Side-chain choices in a minibinder against a polyhydroxyalkanoic acid system protein

The starting design was a 73-residue minibinder that laid two helices against its target, a polyhydroxyalkanoic acid system protein from Acidobacteriota. All structures and binding effects described here were computed, and none was tested experimentally.

Target sequence: MRITISHDRAKAEVIESVDRSFNEMFQGATGLPVRLVVEKKSWQGSVLSFALTAKMGLLSTPIKGTVEVTDDDLTLEVDLGLLNRLVSEKTAREVIGNRIKGLLK

Starting binder: SQARKARILRRARRGEREKEDEAQEANEELDKAIAEGESEAKVRSALHRFMMKMFEILLVAISNFILMILEEN

Backbone model:
Amino acid sequence: MRITISHDRAKAEVIESVDRSFNEMFQGATGLPVRLVVEKKSWQGSVLSFALTAKMGLLSTPIKGTVEVTDDDLTLEVDLGLLNRLVSEKTAREVIGNRIKGLLK
Amino acid sequence: SQARKARILRRARRGEREKEDEAQEANEELDKAIAEGESEAKVRSALHRFMMKMFEILLVAISNFILMILEEN
């Protein structure tokens, strides 16, 4: 699943925003019924690579992806793993987009 | 404005909690179905619903991540 967002800020500022947002969303929370465990987080230049495991009871599924920051945009790419068997990546992108639009209005 | 940003993030966090609550309920129903020896069809249905709730939580988390980036920019 690939999502591209335009920006008009300095690349370094956007990189810092991505890093802070990642930490707030994925590294601090331990909650039932879903636990997200960060297995990997690394920056190589302006590309963040990450790997998570989503755990709930006996179910465990890997989630991995990247965020690439350029001077003009950022691109999130996420591999949903086994959960992609339930819903196509195209449908997942549409659900995410619709939710964001609803929250911004 | 910071007030608009706070309202948007508060709505996003509430949605996250709601999906977590739904997933917990589905997990409890699955555990109960297994423990009570319900039919294979009932166990499979409870498992599918639980997996759908996990998928919804993942989509909410991704959405919230994107929203936080957008509100910073």

The binder's second helix supplied most of the interface, running along a largely hydrophobic surface from target Met56 and Leu86 to target Val18 and Ile5. The first helix rested against target Leu103 and Leu104 and, farther along, Pro33 and Met56. Each candidate carried mutations in the binder and was compared with the baseline, the best design up to that point.

1. The first candidate changed asparagine 64 to tyrosine in the second helix. The asparagine had touched target Met25 and hydrogen-bonded to target Arg99. The mutation was predicted to be damaging and was dropped. No reliable pose emerged, but a bulky ring plausibly could not replace the small polar amide.

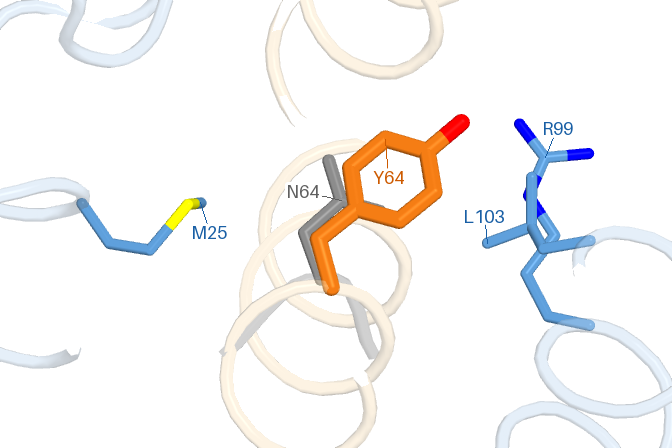
Asparagine 64 to tyrosine, with the old side chain in gray, the new one in orange, and target Met25, Arg99 and Leu103 in blue. Throughout, dashed lines are the polar contacts of just the one model drawn; the discussion ignores those that don't recur across predictions.

2. Mutating glutamate 72 to serine altered the binder's tail, where the glutamate had formed a salt bridge with target Arg20. This was computed to be favorable and became the baseline. Ser72 hydrogen-bonded to Arg20 through both side chain and backbone, while binder Met51 and Phe55 gained contacts with target Leu83 and Leu86, respectively. The shorter residue may have let the tail settle closer.

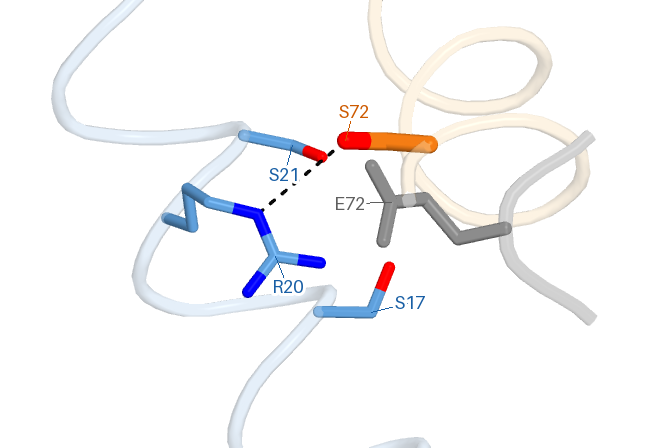
Glutamate 72 to serine, beside target Ser17, Arg20 and Ser21.

3. This candidate combined arginine 4 to isoleucine with glutamate 71 to tyrosine. From the first helix, Arg4 had hydrogen-bonded to the backbone of target Leu104, which Glu71 only grazed. The pair was predicted to be tolerated, without benefit, and was not kept. Tyr71 leaned on Leu104, but Ile4 made no lasting contact and binder Ser72 lost a hydrogen bond to target Arg20. Gains and losses may have canceled.

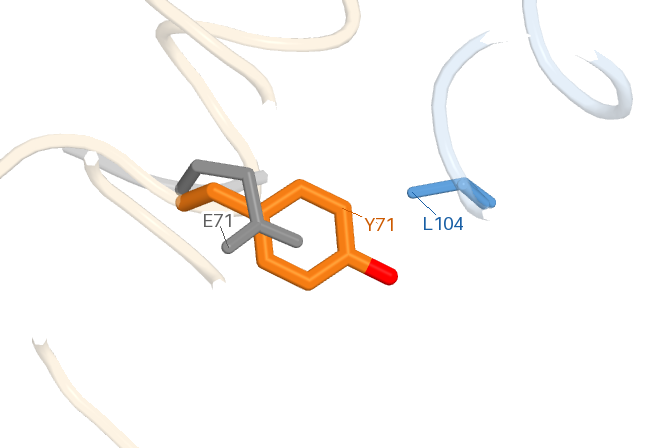
Glutamate 71 to tyrosine, beside target Leu104.

4. Next came isoleucine 66 to tyrosine with methionine 68 to leucine, both in the second helix. Ile66 had nestled among target Ile3, Ile5, Leu76 and Ile100, and Met68 against target Ser21, Glu24 and Met25. Binding was predicted to weaken greatly, so the baseline stayed. The binder could not be placed with confidence. Tyrosine may have overfilled an aliphatic pocket, although neither mutation was tried alone.

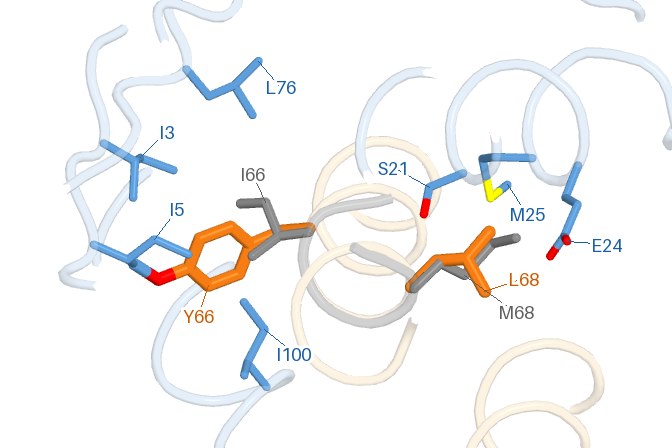
Isoleucine 66 to tyrosine and methionine 68 to leucine, with target Ile3, Ile5, Ser21, Glu24, Met25, Leu76 and Ile100.

5. Changing phenylalanine 65 to glutamate replaced a second-helix ring that had sat against target Ser21, Phe22, Phe26 and Val67. The result was computed to be highly unfavorable and was discarded. The pose became uncertain, probably because burying a charge among nonpolar residues strips away its water without compensation.

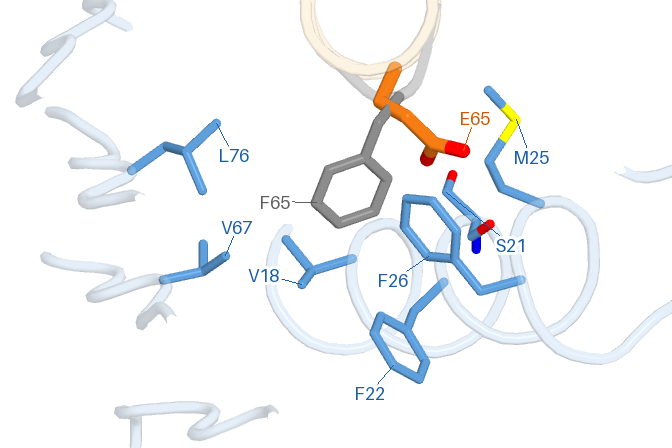
Phenylalanine 65 to glutamate, overlaid on the earlier design's pose near target Ser21, Phe22, Phe26 and Val67.

6. Phenylalanine 55 to tyrosine was paired with serine 63 to aspartate on the second helix. Phe55 had contacted target Leu80, Leu83, Leu86 and Val87, and Ser63 target Arg99. The combination was predicted to be severely damaging and was set aside. Although Asp63 formed a salt bridge with Arg99, Tyr55 lost Leu86, and binder Arg4 and Ile8 lost their contacts near the target's C-terminus. The new ion pair apparently could not offset these losses, but the blame could not be assigned to either mutation.

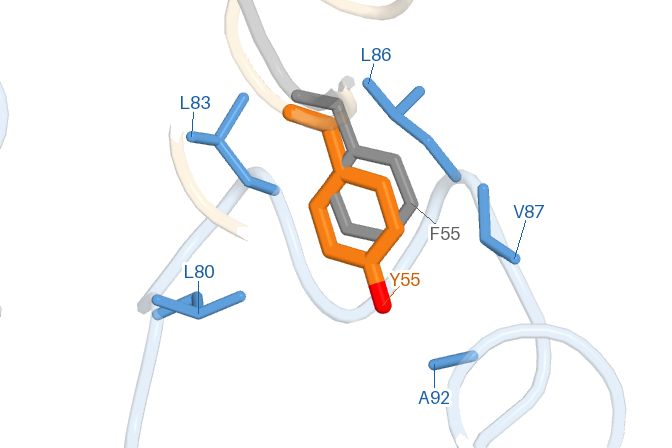
Phenylalanine 55 to tyrosine, among target Leu80, Leu83, Leu86, Val87 and Ala92.

7. Isoleucine 62 to methionine accompanied isoleucine 66 to phenylalanine, one helical turn away. Ile62 had touched target Ile96, and Ile66 target Ile3, Ile5, Leu76 and Ile100. Computed to be strongly unfavorable, the pair was rejected. No dependable pose remained. As in candidate 4, a ring at position 66 suggested crowding, though the methionine could also have contributed.

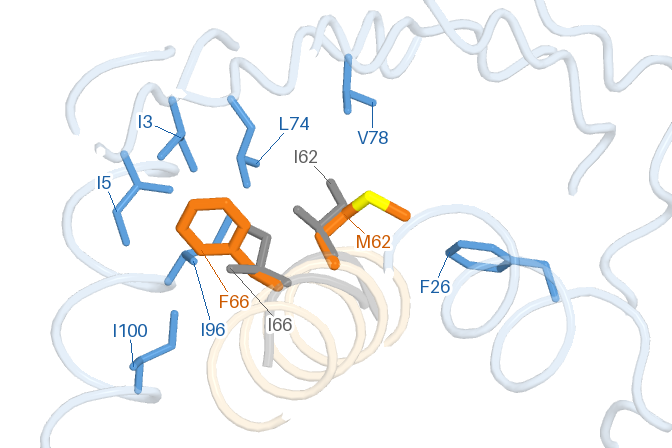
Isoleucine 62 to methionine and isoleucine 66 to phenylalanine, near target Ile3, Ile5, Ile96 and Ile100.

8. The mutation leucine 59 to isoleucine reshaped a second-helix side chain that had met target Ala92, Val95 and Ile96. It was predicted to be neutral, and the baseline held. Of those partners Ile59 kept only Ile96, and binder Phe55 lost target Leu83 and Leu86. The contacts did not explain why this cost so little.

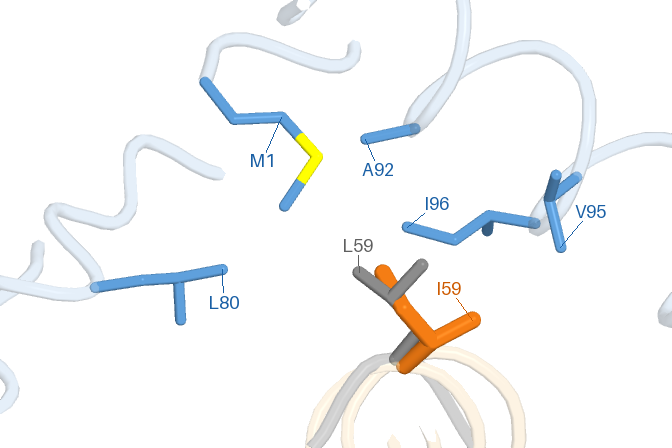
Leucine 59 to isoleucine, near target Ala92, Val95 and Ile96.

9. Late in the second helix, leucine 67 to tryptophan replaced a residue lying against target Leu103 and Leu104. This was predicted to weaken binding sharply and was not adopted. Trp67 retained both partners, but binder Arg4 and Ile8 lost Leu104. The large indole may have displaced the first helix.

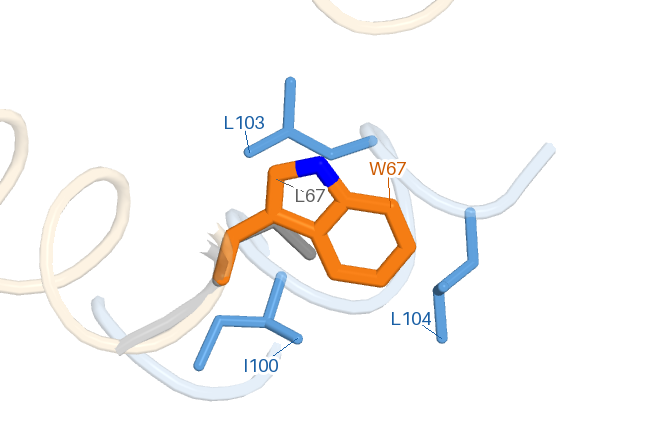
Leucine 67 to tryptophan, beside target Ile100, Leu103 and Leu104.

10. At the same contact with target Leu103 and Leu104, the next candidate changed leucine 67 to tyrosine. It was computed to be unfavorable, though less so than tryptophan, and leucine stayed. Tyr67 reached both leucines, yet binder Ile8 lost its packing against Leu104, as did binder Arg11 against Leu103. A ring again seemed to crowd a patch shared by both helices.

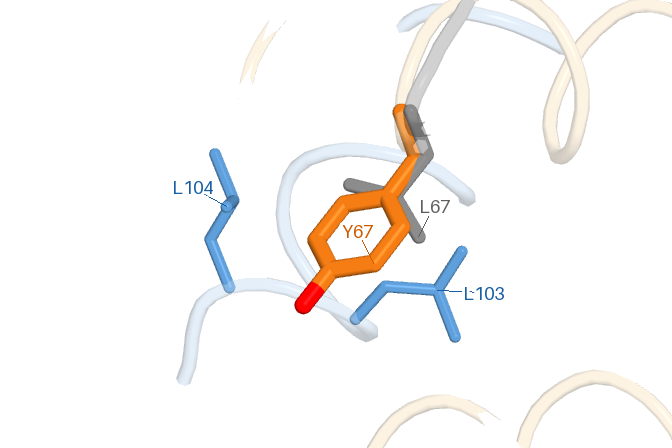
Leucine 67 to tyrosine, beside target Leu103 and Leu104.

11. Isoleucine 57 to phenylalanine altered a second-helix residue that had touched Val34 in a target loop. The mutation was predicted to be highly advantageous and set a new baseline. Phe57 still met Val34, binder Glu20 gained packing and a hydrogen bond with that residue, and binder Asn27 reached target Met56. Despite some losses elsewhere, the larger side chain may have helped seat the loop against both helices.

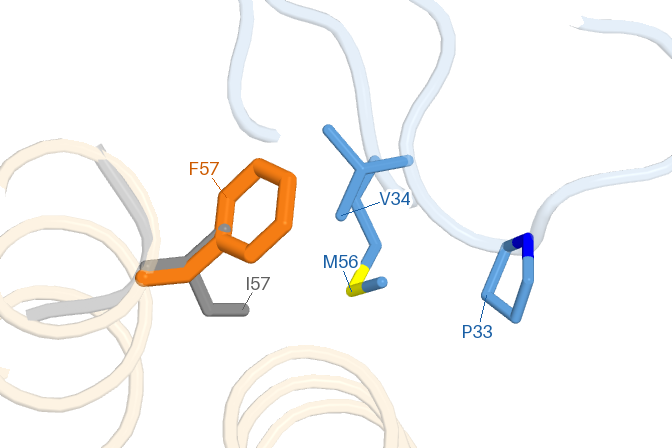
Isoleucine 57 to phenylalanine, with target Pro33, Val34 and Met56.

12. Phenylalanine 65 to glutamate was then made in this baseline, removing the ring from its site by target Phe22 and Phe26. Once more it was predicted to be very damaging and was dropped. No trustworthy pose was found, suggesting that the gain at position 57 could not rescue a buried charge here.

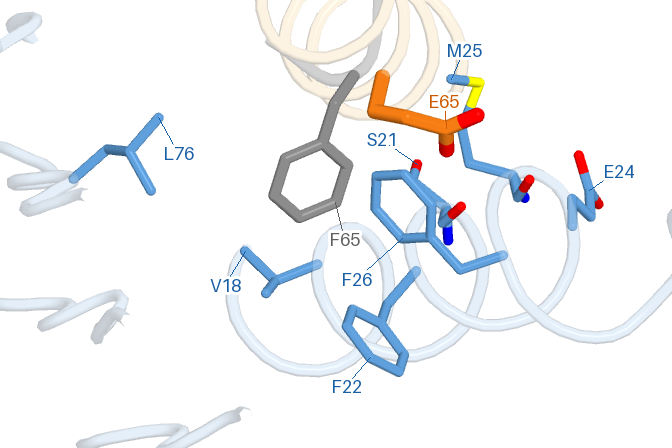
Phenylalanine 65 to glutamate, overlaid on the earlier design's pose near target Val18, Phe22, Met25 and Phe26.

13. Leucine 59 to aspartate revisited the binder position facing target Ala92, Val95 and Ile96. Weaker binding was predicted, and leucine was retained. Asp59 touched only Ile96, while binder Ile62 shifted from that residue to target Met1. Since isoleucine had been tolerated with the same reduced contact, the charge was the likelier problem.

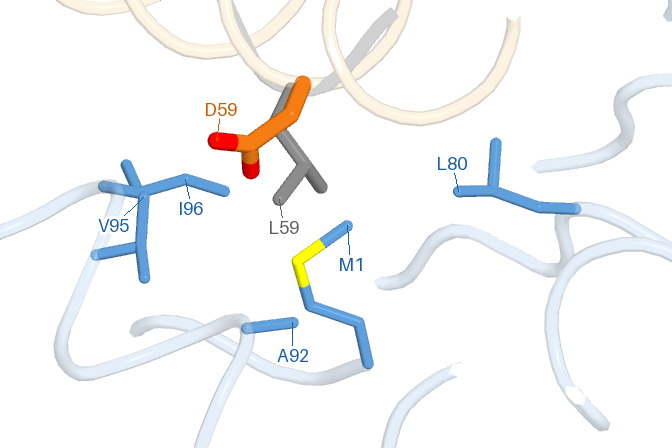
Leucine 59 to aspartate, near target Met1, Ala92, Val95 and Ile96.

14. This candidate joined glutamate 20 to alanine, in the first helix, with phenylalanine 55 to valine. Glu20 had contacted target Pro33 and Val34, hydrogen-bonding to the latter's backbone, and Phe55 had met target Leu80, Leu83, Leu86 and Val87. Together they were predicted to strengthen binding, and both entered the baseline. Val55 gave up only Leu80. Ala20 lay against target Leu32 and Pro33, and binder Glu16, Arg17 and Phe57 also reached Leu32. Smaller side chains perhaps allowed a closer fit, though their separate effects were unknown.

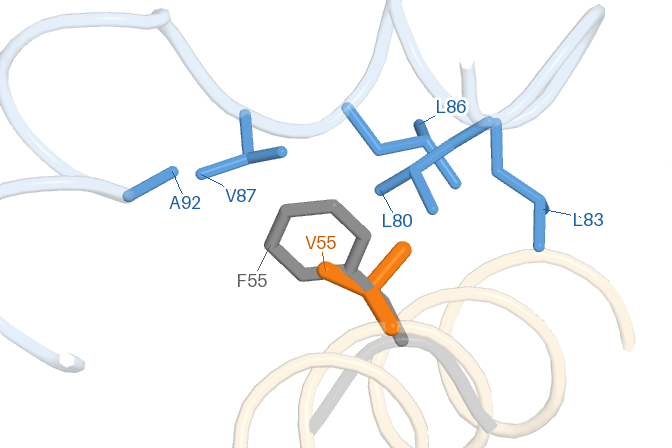
Phenylalanine 55 to valine, among target Leu80, Leu83, Leu86 and Val87.

15. Alanine 3 to glutamate came with methionine 51 to leucine. Ala3, near the binder's N-terminus, had no persistent partner, while Met51 in the second helix had touched target Leu83 and Leu86. The pair was computed to make little difference and was not carried forward. Glu3 stayed free, and Leu51 kept both contacts and added target Leu59, consistent with an even hydrophobic exchange.

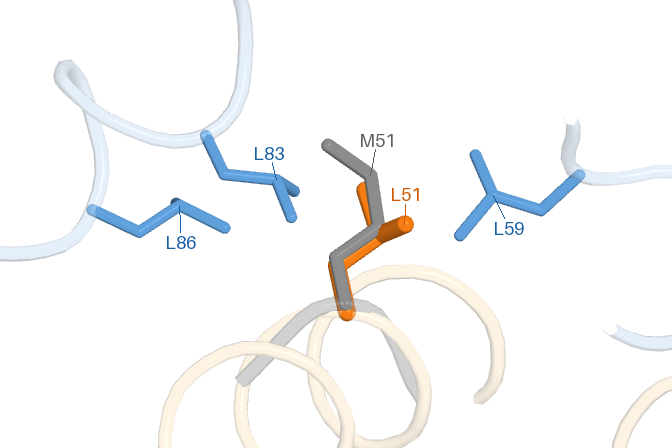
Methionine 51 to leucine, with target Leu59, Leu83 and Leu86.

16. Glycine 15 to glutamate and valine 60 to phenylalanine changed one residue in each helix. Gly15 had brushed target Arg99, and Val60 had rested against it. The mutations were predicted to be tolerated but no better, leaving the baseline unchanged. Glu15 formed a salt bridge with Arg99, and Phe60 kept its contact and added a backbone hydrogen bond. Binder Arg11 and Leu67 each lost an interaction with target Leu103, possibly offsetting those gains.

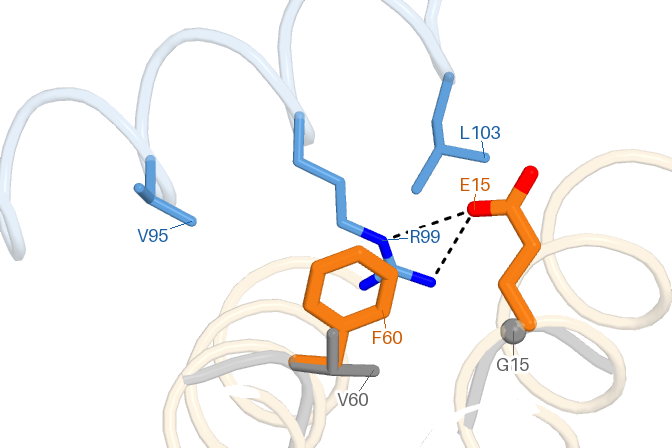
Glycine 15 to glutamate and valine 60 to phenylalanine, near target Val95, Arg99 and Leu103.

The best design was candidate 14, predicted to bind far better than the start. It carried glutamate 20 to alanine, phenylalanine 55 to valine, isoleucine 57 to phenylalanine and glutamate 72 to serine, and its interface was modeled with confidence.

Final binder: SQARKARILRRARRGEREKADEAQEANEELDKAIAEGESEAKVRSALHRFMMKMVEFLLVAISNFILMILESN

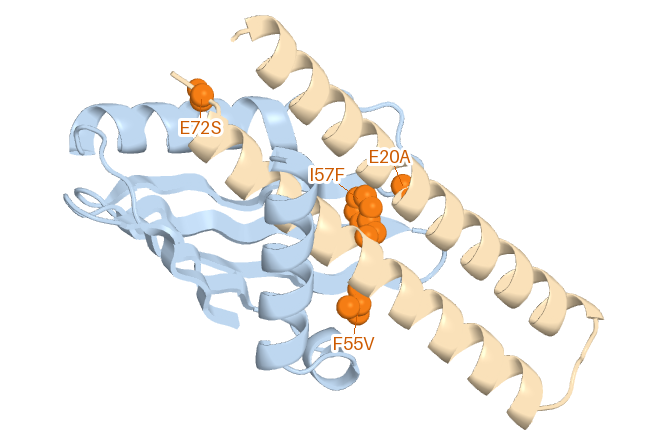
The final complex, with the target in pale blue, the binder in pale orange and side chains that differ from the start as orange spheres.

Against this target, the predictions favored a hydrophobic face on the binder's second helix, with side chains sized to each site. Phenylalanine suited position 57, by target Leu32, Val34 and Leu36, and position 65, by target Phe22 and Phe26. Aliphatic residues suited the neighboring sites: leucine or isoleucine at 59, isoleucine at 66 and leucine at 67. Small polar residues were preferred near the target's arginines, with Asn64 at Arg99 and Ser72 at Arg20, and binder Ala20 and Val55 were favored as a pair.

The predictions argued against negative charge at binder positions 59 and 65, tyrosine at 64, and large rings at 67 and probably 66. Candidates that added a salt bridge to target Arg99 while losing contacts around target Leu103 brought no computed gain, so a new contact was best judged together with what it cost elsewhere.